Substitutions in a nanobody against a DUF5678 protein

The target is a DUF5678 domain-containing protein from the Patescibacteria group.

Target sequence: MRMAIDWTNILKKYKGLWVALLDDQKTVVGSGMSLVKALEQARKKGYENPIMMKVPTKVLPYIGGFCV

Starting nanobody, numbered sequentially along the chain: QVQLVESGGGLVQAGDSLRLACAASGILSSLVEMGWFRQAPGKEREYIARIYGEGDTTYYADSVKGRYTISRDNAKNTAYLQMNSLKPEDTANYYCAALLLVGPGILYQLRYYWGQGTQVTVSS

In silico complex, binder last:
Amino acid sequence: MRMAIDWTNILKKYKGLWVALLDDQKTVVGSGMSLVKALEQARKKGYENPIMMKVPTKVLPYIGGFCV
Amino acid sequence: QVQLVESGGGLVQAGDSLRLACAASGILSSLVEMGWFRQAPGKEREYIARIYGEGDTTYYADSVKGRYTISRDNAKNTAYLQMNSLKPEDTANYYCAALLLVGPGILYQLRYYWGQGTQVTVSS
Repeated sequence: MRMAIDWTNILKKYKGLWVALLDDQKTVVGSGMSLVKALEQARKKGYENPIMMKVPTKVLPYIGGFCV
Repeated sequence: QVQLVESGGGLVQAGDSLRLACAASGILSSLVEMGWFRQAPGKEREYIARIYGEGDTTYYADSVKGRYTISRDNAKNTAYLQMNSLKPEDTANYYCAALLLVGPGILYQLRYYWGQGTQVTVSS
């Protein structure tokens, strides 16, 4: 079963950044211009191995396969 | 497949120095960090040093800060741990770790790969 997750606010707020997410894939616990900066913020909050996402810099048509 | 081979452990006296090396091989294109963890008998595994990215961002546990220095040779995919002013409480198995970014799409998981460990014993 596939669960849909609404990333609209993440895509707007963190455009062009790396973000660190909890396992729910929507709670942001770190962000930064580099993967390392985002990961460090998450780890300072006690989240050792978060999910990592590179947020796009441009708004693209949003279809399930991303930019397909 | 990632493989990590540690070297440089041994028996030393309090106050001595040791240098550990960890050579990483396999598919490393998504390597995020290399680091060192240790586990003393009857204790939980403790991370002690990490080096990220191009090798200029480091982290040390308070228990070793000022005495240990982590470095990385990116051409050789090798991390080094210089351990100075060693104490008997530094006695442990030392494990090299490599953290890789894995997964399809835009969401990535972080996955550790571990070496077999190398024993460091510090006598008084």

All structures and binding effects described here are predicted by computation, and none is a laboratory measurement.

1. What happens when T57K puts a positive charge in the nanobody's CDR2? Prediction: a gain in binding over the starting design. T57 only grazes E40, on a target helix, whereas K57 lies against it and forms a salt bridge. Lysine's reach and opposite charge probably account for the gain. This mutant becomes the reference, the design on which the next is built and with which it is compared.

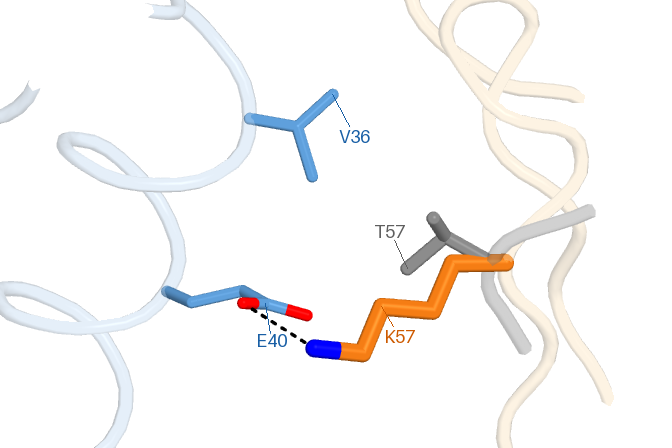
T57K beside target V36 and E40, with the old side chain in gray, the new one in orange and target residues in blue. Dashes in these pictures mark polar contacts in a single prediction; the description keeps to bonds found in a majority of the models.

2. How does Y108F, which removes a hydroxyl in CDR3, affect binding? Prediction: essentially no change. Either ring rests on target W18 and M52, and the backbone hydrogen bond to M52 persists. The hydroxyl appears dispensable, and the reference stays as it is.

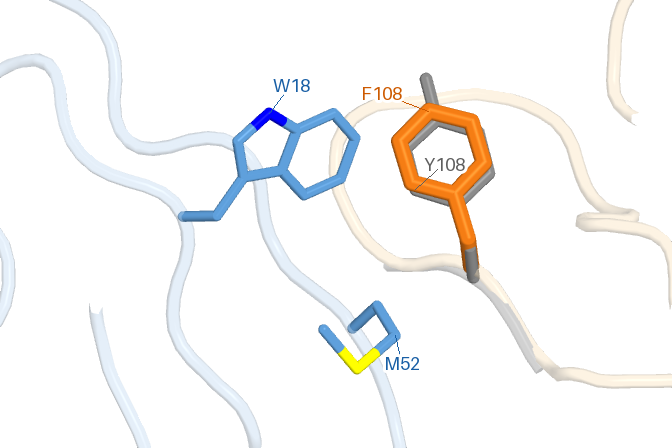
Y108F with target W18 and M52.

3. What does G55N do in CDR2? Prediction: the mutant binds worse. Neither residue holds a contact with the target, but binder Y52 loses its hydrogen bond to target R43. Glycine may permit a loop shape that asparagine disturbs, so G55 stays.

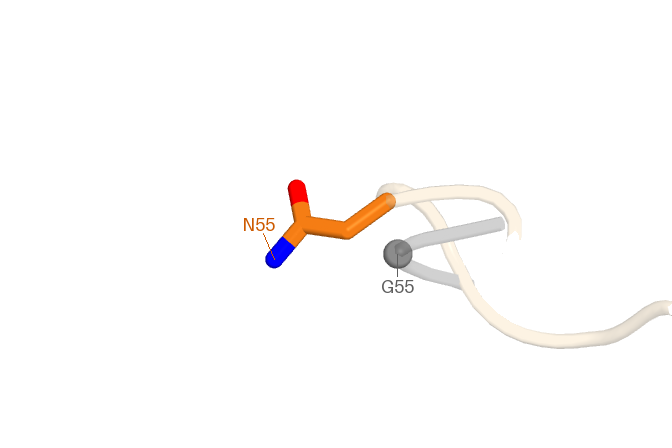
G55N, with the old binder laid onto the new pose and no target residue near enough to draw.

4. How does the nanobody fare with Y112L, a ring exchanged for a branched side chain in CDR3? Prediction: a large loss. In the reference, Y112 just brushes target R43, E48 and N49, and the mutant cannot be placed on the target with confidence. Such light contacts do not explain so large an effect. The substitution is dropped.

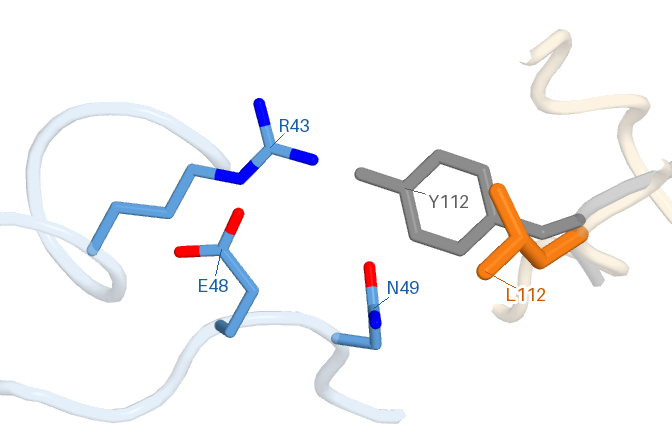
Y112L laid onto the earlier design's pose, near target R43, E48 and N49.

5. What comes of combining P104E+Y108F+Q109N in CDR3? Prediction: this mutant is more likely to bind, by the model. Position 104 stays clear of the target, F108 keeps the tyrosine's contacts, and N109 lightly touches target I51 where Q109 had no lasting contact. Nearby, binder I106 gains a backbone hydrogen bond with target K54, while binder L107 leaves Q25 and I51. The loop may sit better along the target's strand, though no single substitution can be credited. All three enter the reference.

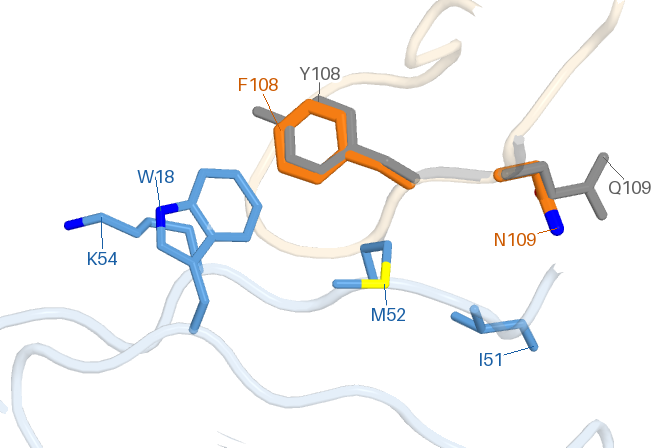
Y108F and Q109N with target W18, I51, M52 and K54.

6. Where does N109S, a smaller polar residue at one of those positions, leave binding? Prediction: about where it was. Serine gives up the faint contact with target I51, which suggests that this contact contributes little. The reference keeps N109.

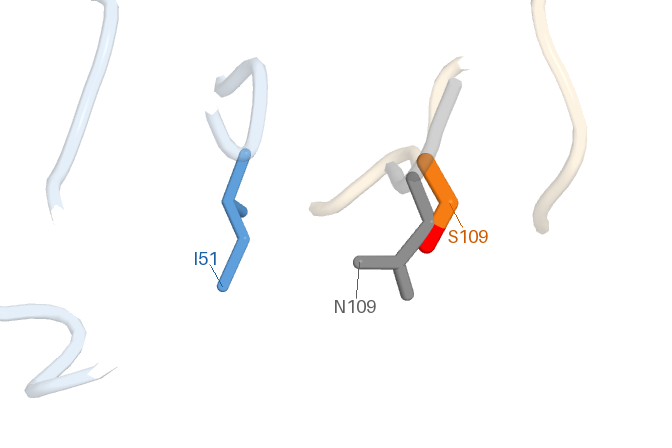
N109S beside target I51.

7. What is the effect of V32I+L107M+F108Y, spanning CDR1 and CDR3? Prediction: the mutant binds much worse. I32 meets target L35 as valine does, and Y108 keeps the contacts of F108. M107 retains target W7 and M53 and adds L21, Q25 and I51, but binder Y52 loses its hydrogen bond to target R43. The ring swap was neutral in mutant 2, so suspicion falls on the other two substitutions, neither tested alone. Touching more of the target need not mean fitting it better, and none of the three is kept.

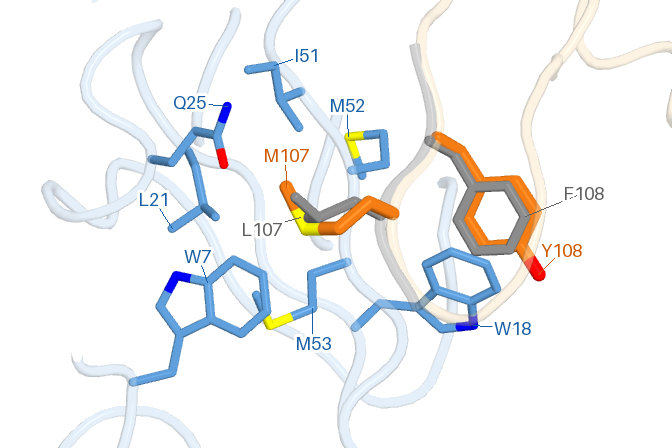
L107M and F108Y with target W7, W18, L21, Q25, I51, M52 and M53.

8. What follows from shortening a CDR3 side chain with L110V? Prediction: a steep loss in binding. L110 lies against target L39, N49 and M52, but valine reaches only N49, and the hydrogen bond from binder Y52 to target R43 also disappears. Leucine seems to fill a hydrophobic space between helix and strand that valine cannot span. L110 stays.

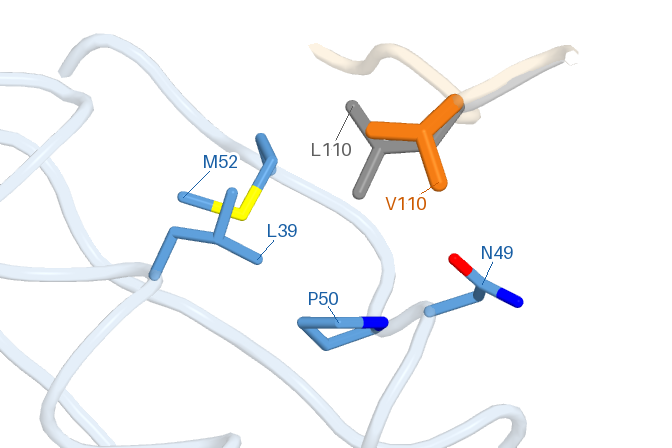
L110V with target L39, N49, P50 and M52.

9. How does CDR3 respond to I106V+L107F+L110Y, one smaller side chain and two larger? Prediction: the mutant is far less likely to bind, by the model. In the reference, I106 and L107 both cover target W7 and M53, I106 also meets P56 and F66, and L110 sits on L39, N49 and M52. The mutant has no reliable placement, so its contacts cannot be read. Reshaping this much hydrophobic surface may spoil the fit, but the blame cannot be divided, and the reference stands.

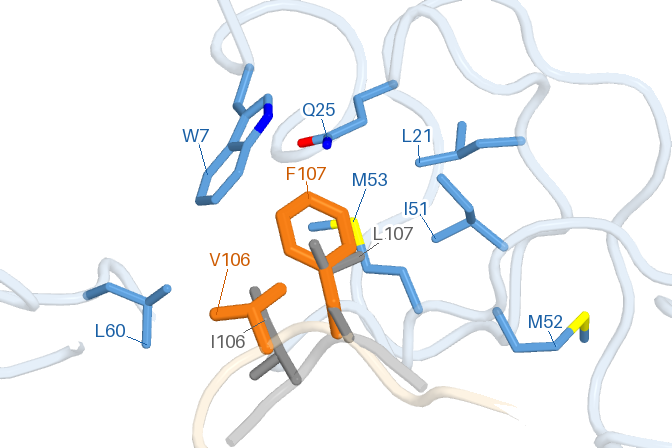
I106V and L107F with target W7, L21, Q25, I51, M52, M53 and L60.

10. What does Y112V bring to the late part of CDR3? Prediction: no appreciable change. Tyrosine skims target R43, E48 and N49, and valine skims only N49. The ring therefore seems unnecessary here. Why leucine fared so poorly in mutant 4, on an earlier reference, is not evident from the contacts. Y112 is retained.

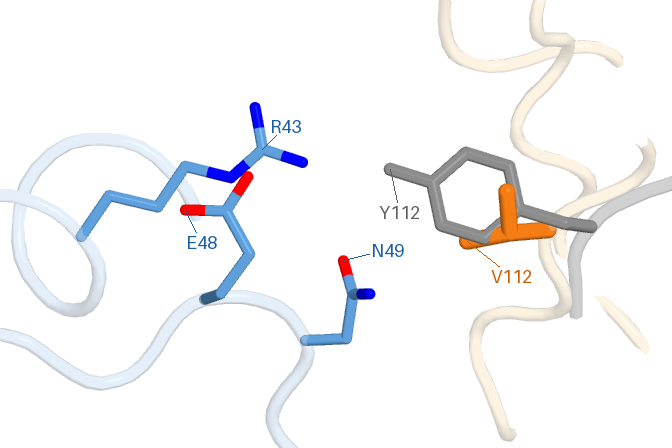
Y112V near target R43, E48 and N49.

11. What happens when G53V adds a side chain in CDR2? Prediction: the nanobody binds better. Neither glycine nor valine has a persistent target contact, but the neighboring binder residue, E54, now settles against V36 on the target helix. Valine may act indirectly, restricting the loop to a favorable shape. G53V joins the reference.

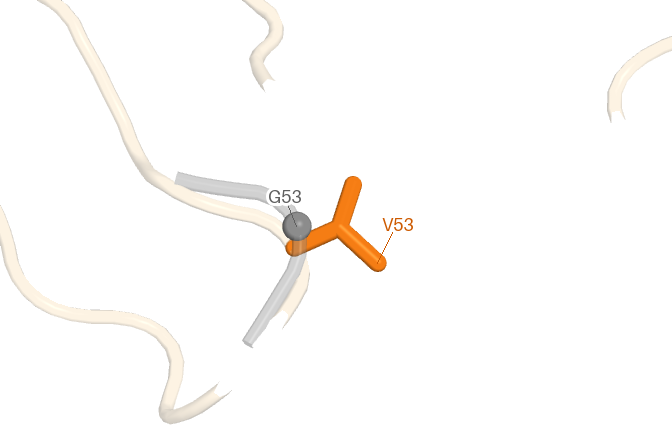
G53V, with no target residue near enough to draw.

12. How does E54L, trading that neighbor's charge for a hydrophobic side chain, change matters? Prediction: a loss in binding. Leucine might seem a natural partner for target V36, yet it fails to hold the contact that E54 makes. Glutamate may be better able to lay its carbon chain on V36 while keeping its charged tip in water. E54 remains.

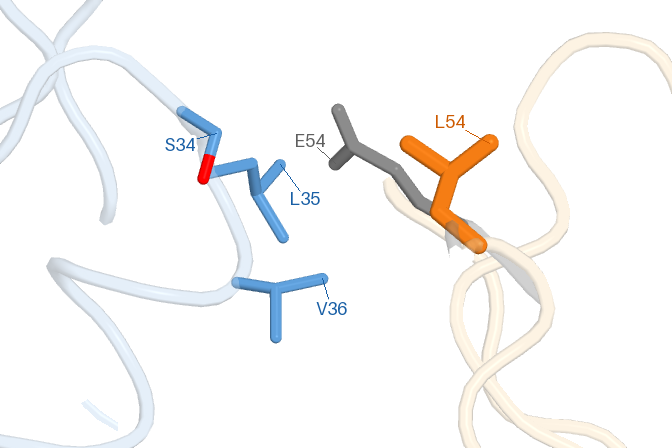
E54L near target S34, L35 and V36.

13. What results from R50A+Y59Q+Y112L, across CDR2 and CDR3? Prediction: binding is much worse. Binder R50 forms a salt bridge with target E48 and lies against R43 despite their like charges. Binder Y59 rests on target E40 and hydrogen bonds to it, while Y112 grazes R43 and N49. None of the replacements keeps a stable contact. Losing these polar links is a plausible cause, but Y112L gave a large predicted loss by itself, so the cost of the other two is unknown. All are discarded.

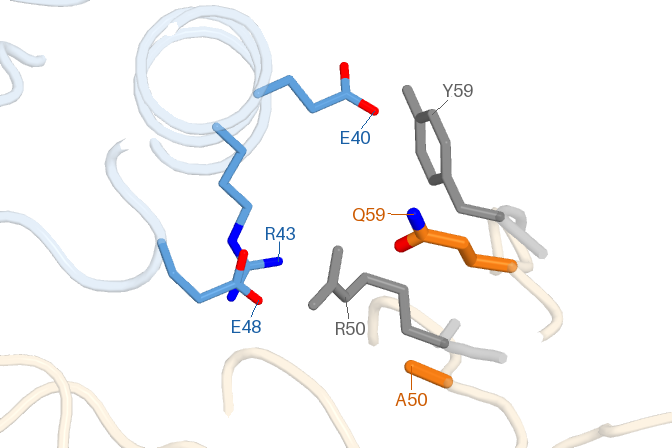
R50A and Y59Q with target E40, R43 and E48.

14. What does an aromatic ring do early in CDR3, with L100F? Prediction: binding is about the same. Neither side chain engages the target. Binder I106 picks up a contact with target P56, to no evident benefit, and the reference keeps L100.

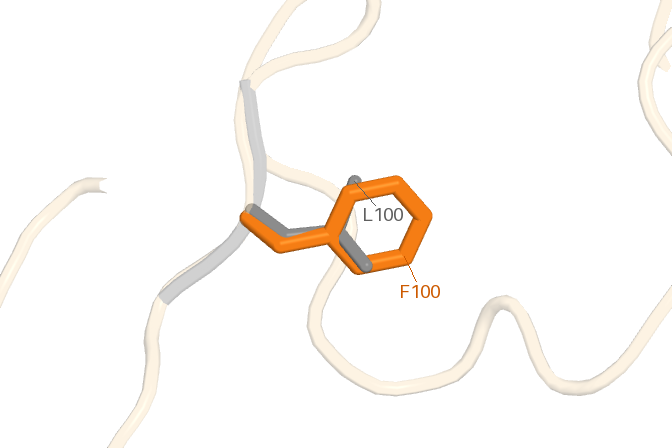
L100F, with no target residue near enough to draw.

15. How does E33H, removing a negative charge from CDR1, play out? Prediction: neither a gain nor a loss. The salt bridge from E33 to target R43 becomes a hydrogen bond from histidine. Binder R50 switches its salt bridge from target E48 to E40, and binder K57 loses hold of E40. Meanwhile, binder Y47 and Y52 gain contacts with target E48 and L39, respectively. These exchanges may cancel out, and E33 stays.

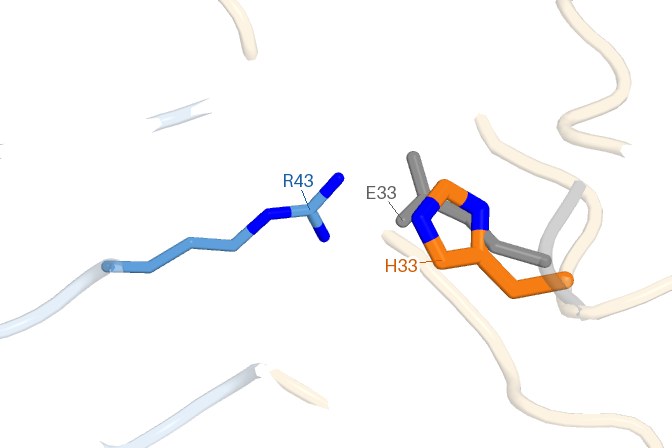
E33H with target R43.

16. What does L110Y do on its own in CDR3? Prediction: the mutant is much less likely to bind, by the model. Tyrosine keeps target N49 and M52, adds P50 and hydrogen bonds to its backbone, but loses L39. Valine also loses L39, which suggests that this site needs leucine's shape and that a new hydrogen bond is no substitute. L110Y is not kept.

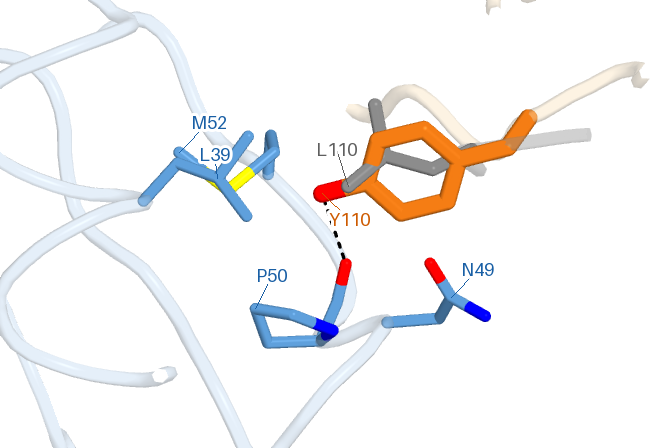
L110Y with target L39, N49, P50 and M52.

The best design overall is mutant 11, carrying G53V+T57K+P104E+Y108F+Q109N. It is predicted to bind far better than the starting nanobody, and its interface is modelled with confidence.

Final sequence: QVQLVESGGGLVQAGDSLRLACAASGILSSLVEMGWFRQAPGKEREYIARIYVEGDKTYYADSVKGRYTISRDNAKNTAYLQMNSLKPEDTANYYCAALLLVGEGILFNLRYYWGQGTQVTVSS

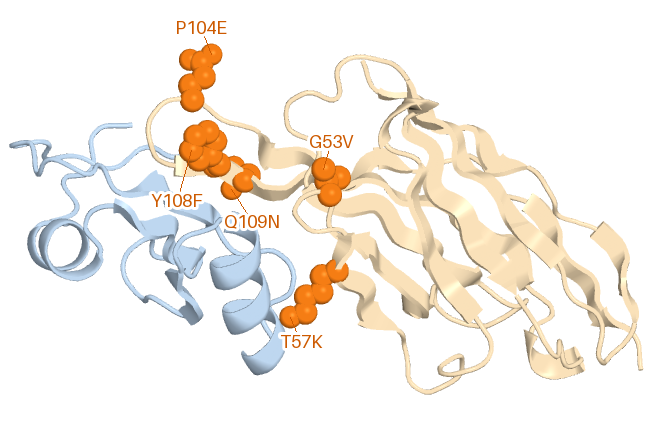
The final complex, with the target in pale blue, the binder in pale orange and side chains that differ from the start as orange spheres.

What does this target want from a binder? The predictions favor a closely fitted hydrophobic CDR3. Binder L101 covers target W18, L35 and M52, with V32 of CDR1 also on L35, while I106 and L107 cover W7 and M53. Position 108 takes either phenylalanine or tyrosine against W18 and M52, and the backbones of binder 106 and 108 hydrogen bond to target K54 and M52. At 110, leucine is favored for reaching both L39 and M52.

Along the target's helix and the adjoining loop, the predictions favor complementary charges and hydrogen bonds. Binder K57 and Y59 engage E40, R50 pairs with E48, and Y52 and E33 hold R43, although histidine also serves at 33. In CDR2, valine at 53, glutamate at 54 and glycine at 55 are preferred, perhaps for the loop shape they support. Positions 100 and 109 tolerate the alternatives tried.

The predictions argue against valine or tyrosine at 110, leucine at 54 or 112, asparagine at 55, and the tested combinations that reshape the hydrophobic contacts or strip the polar ones. Loss of the hydrogen bond between binder Y52 and target R43 is also a warning sign, since it accompanies several predicted losses.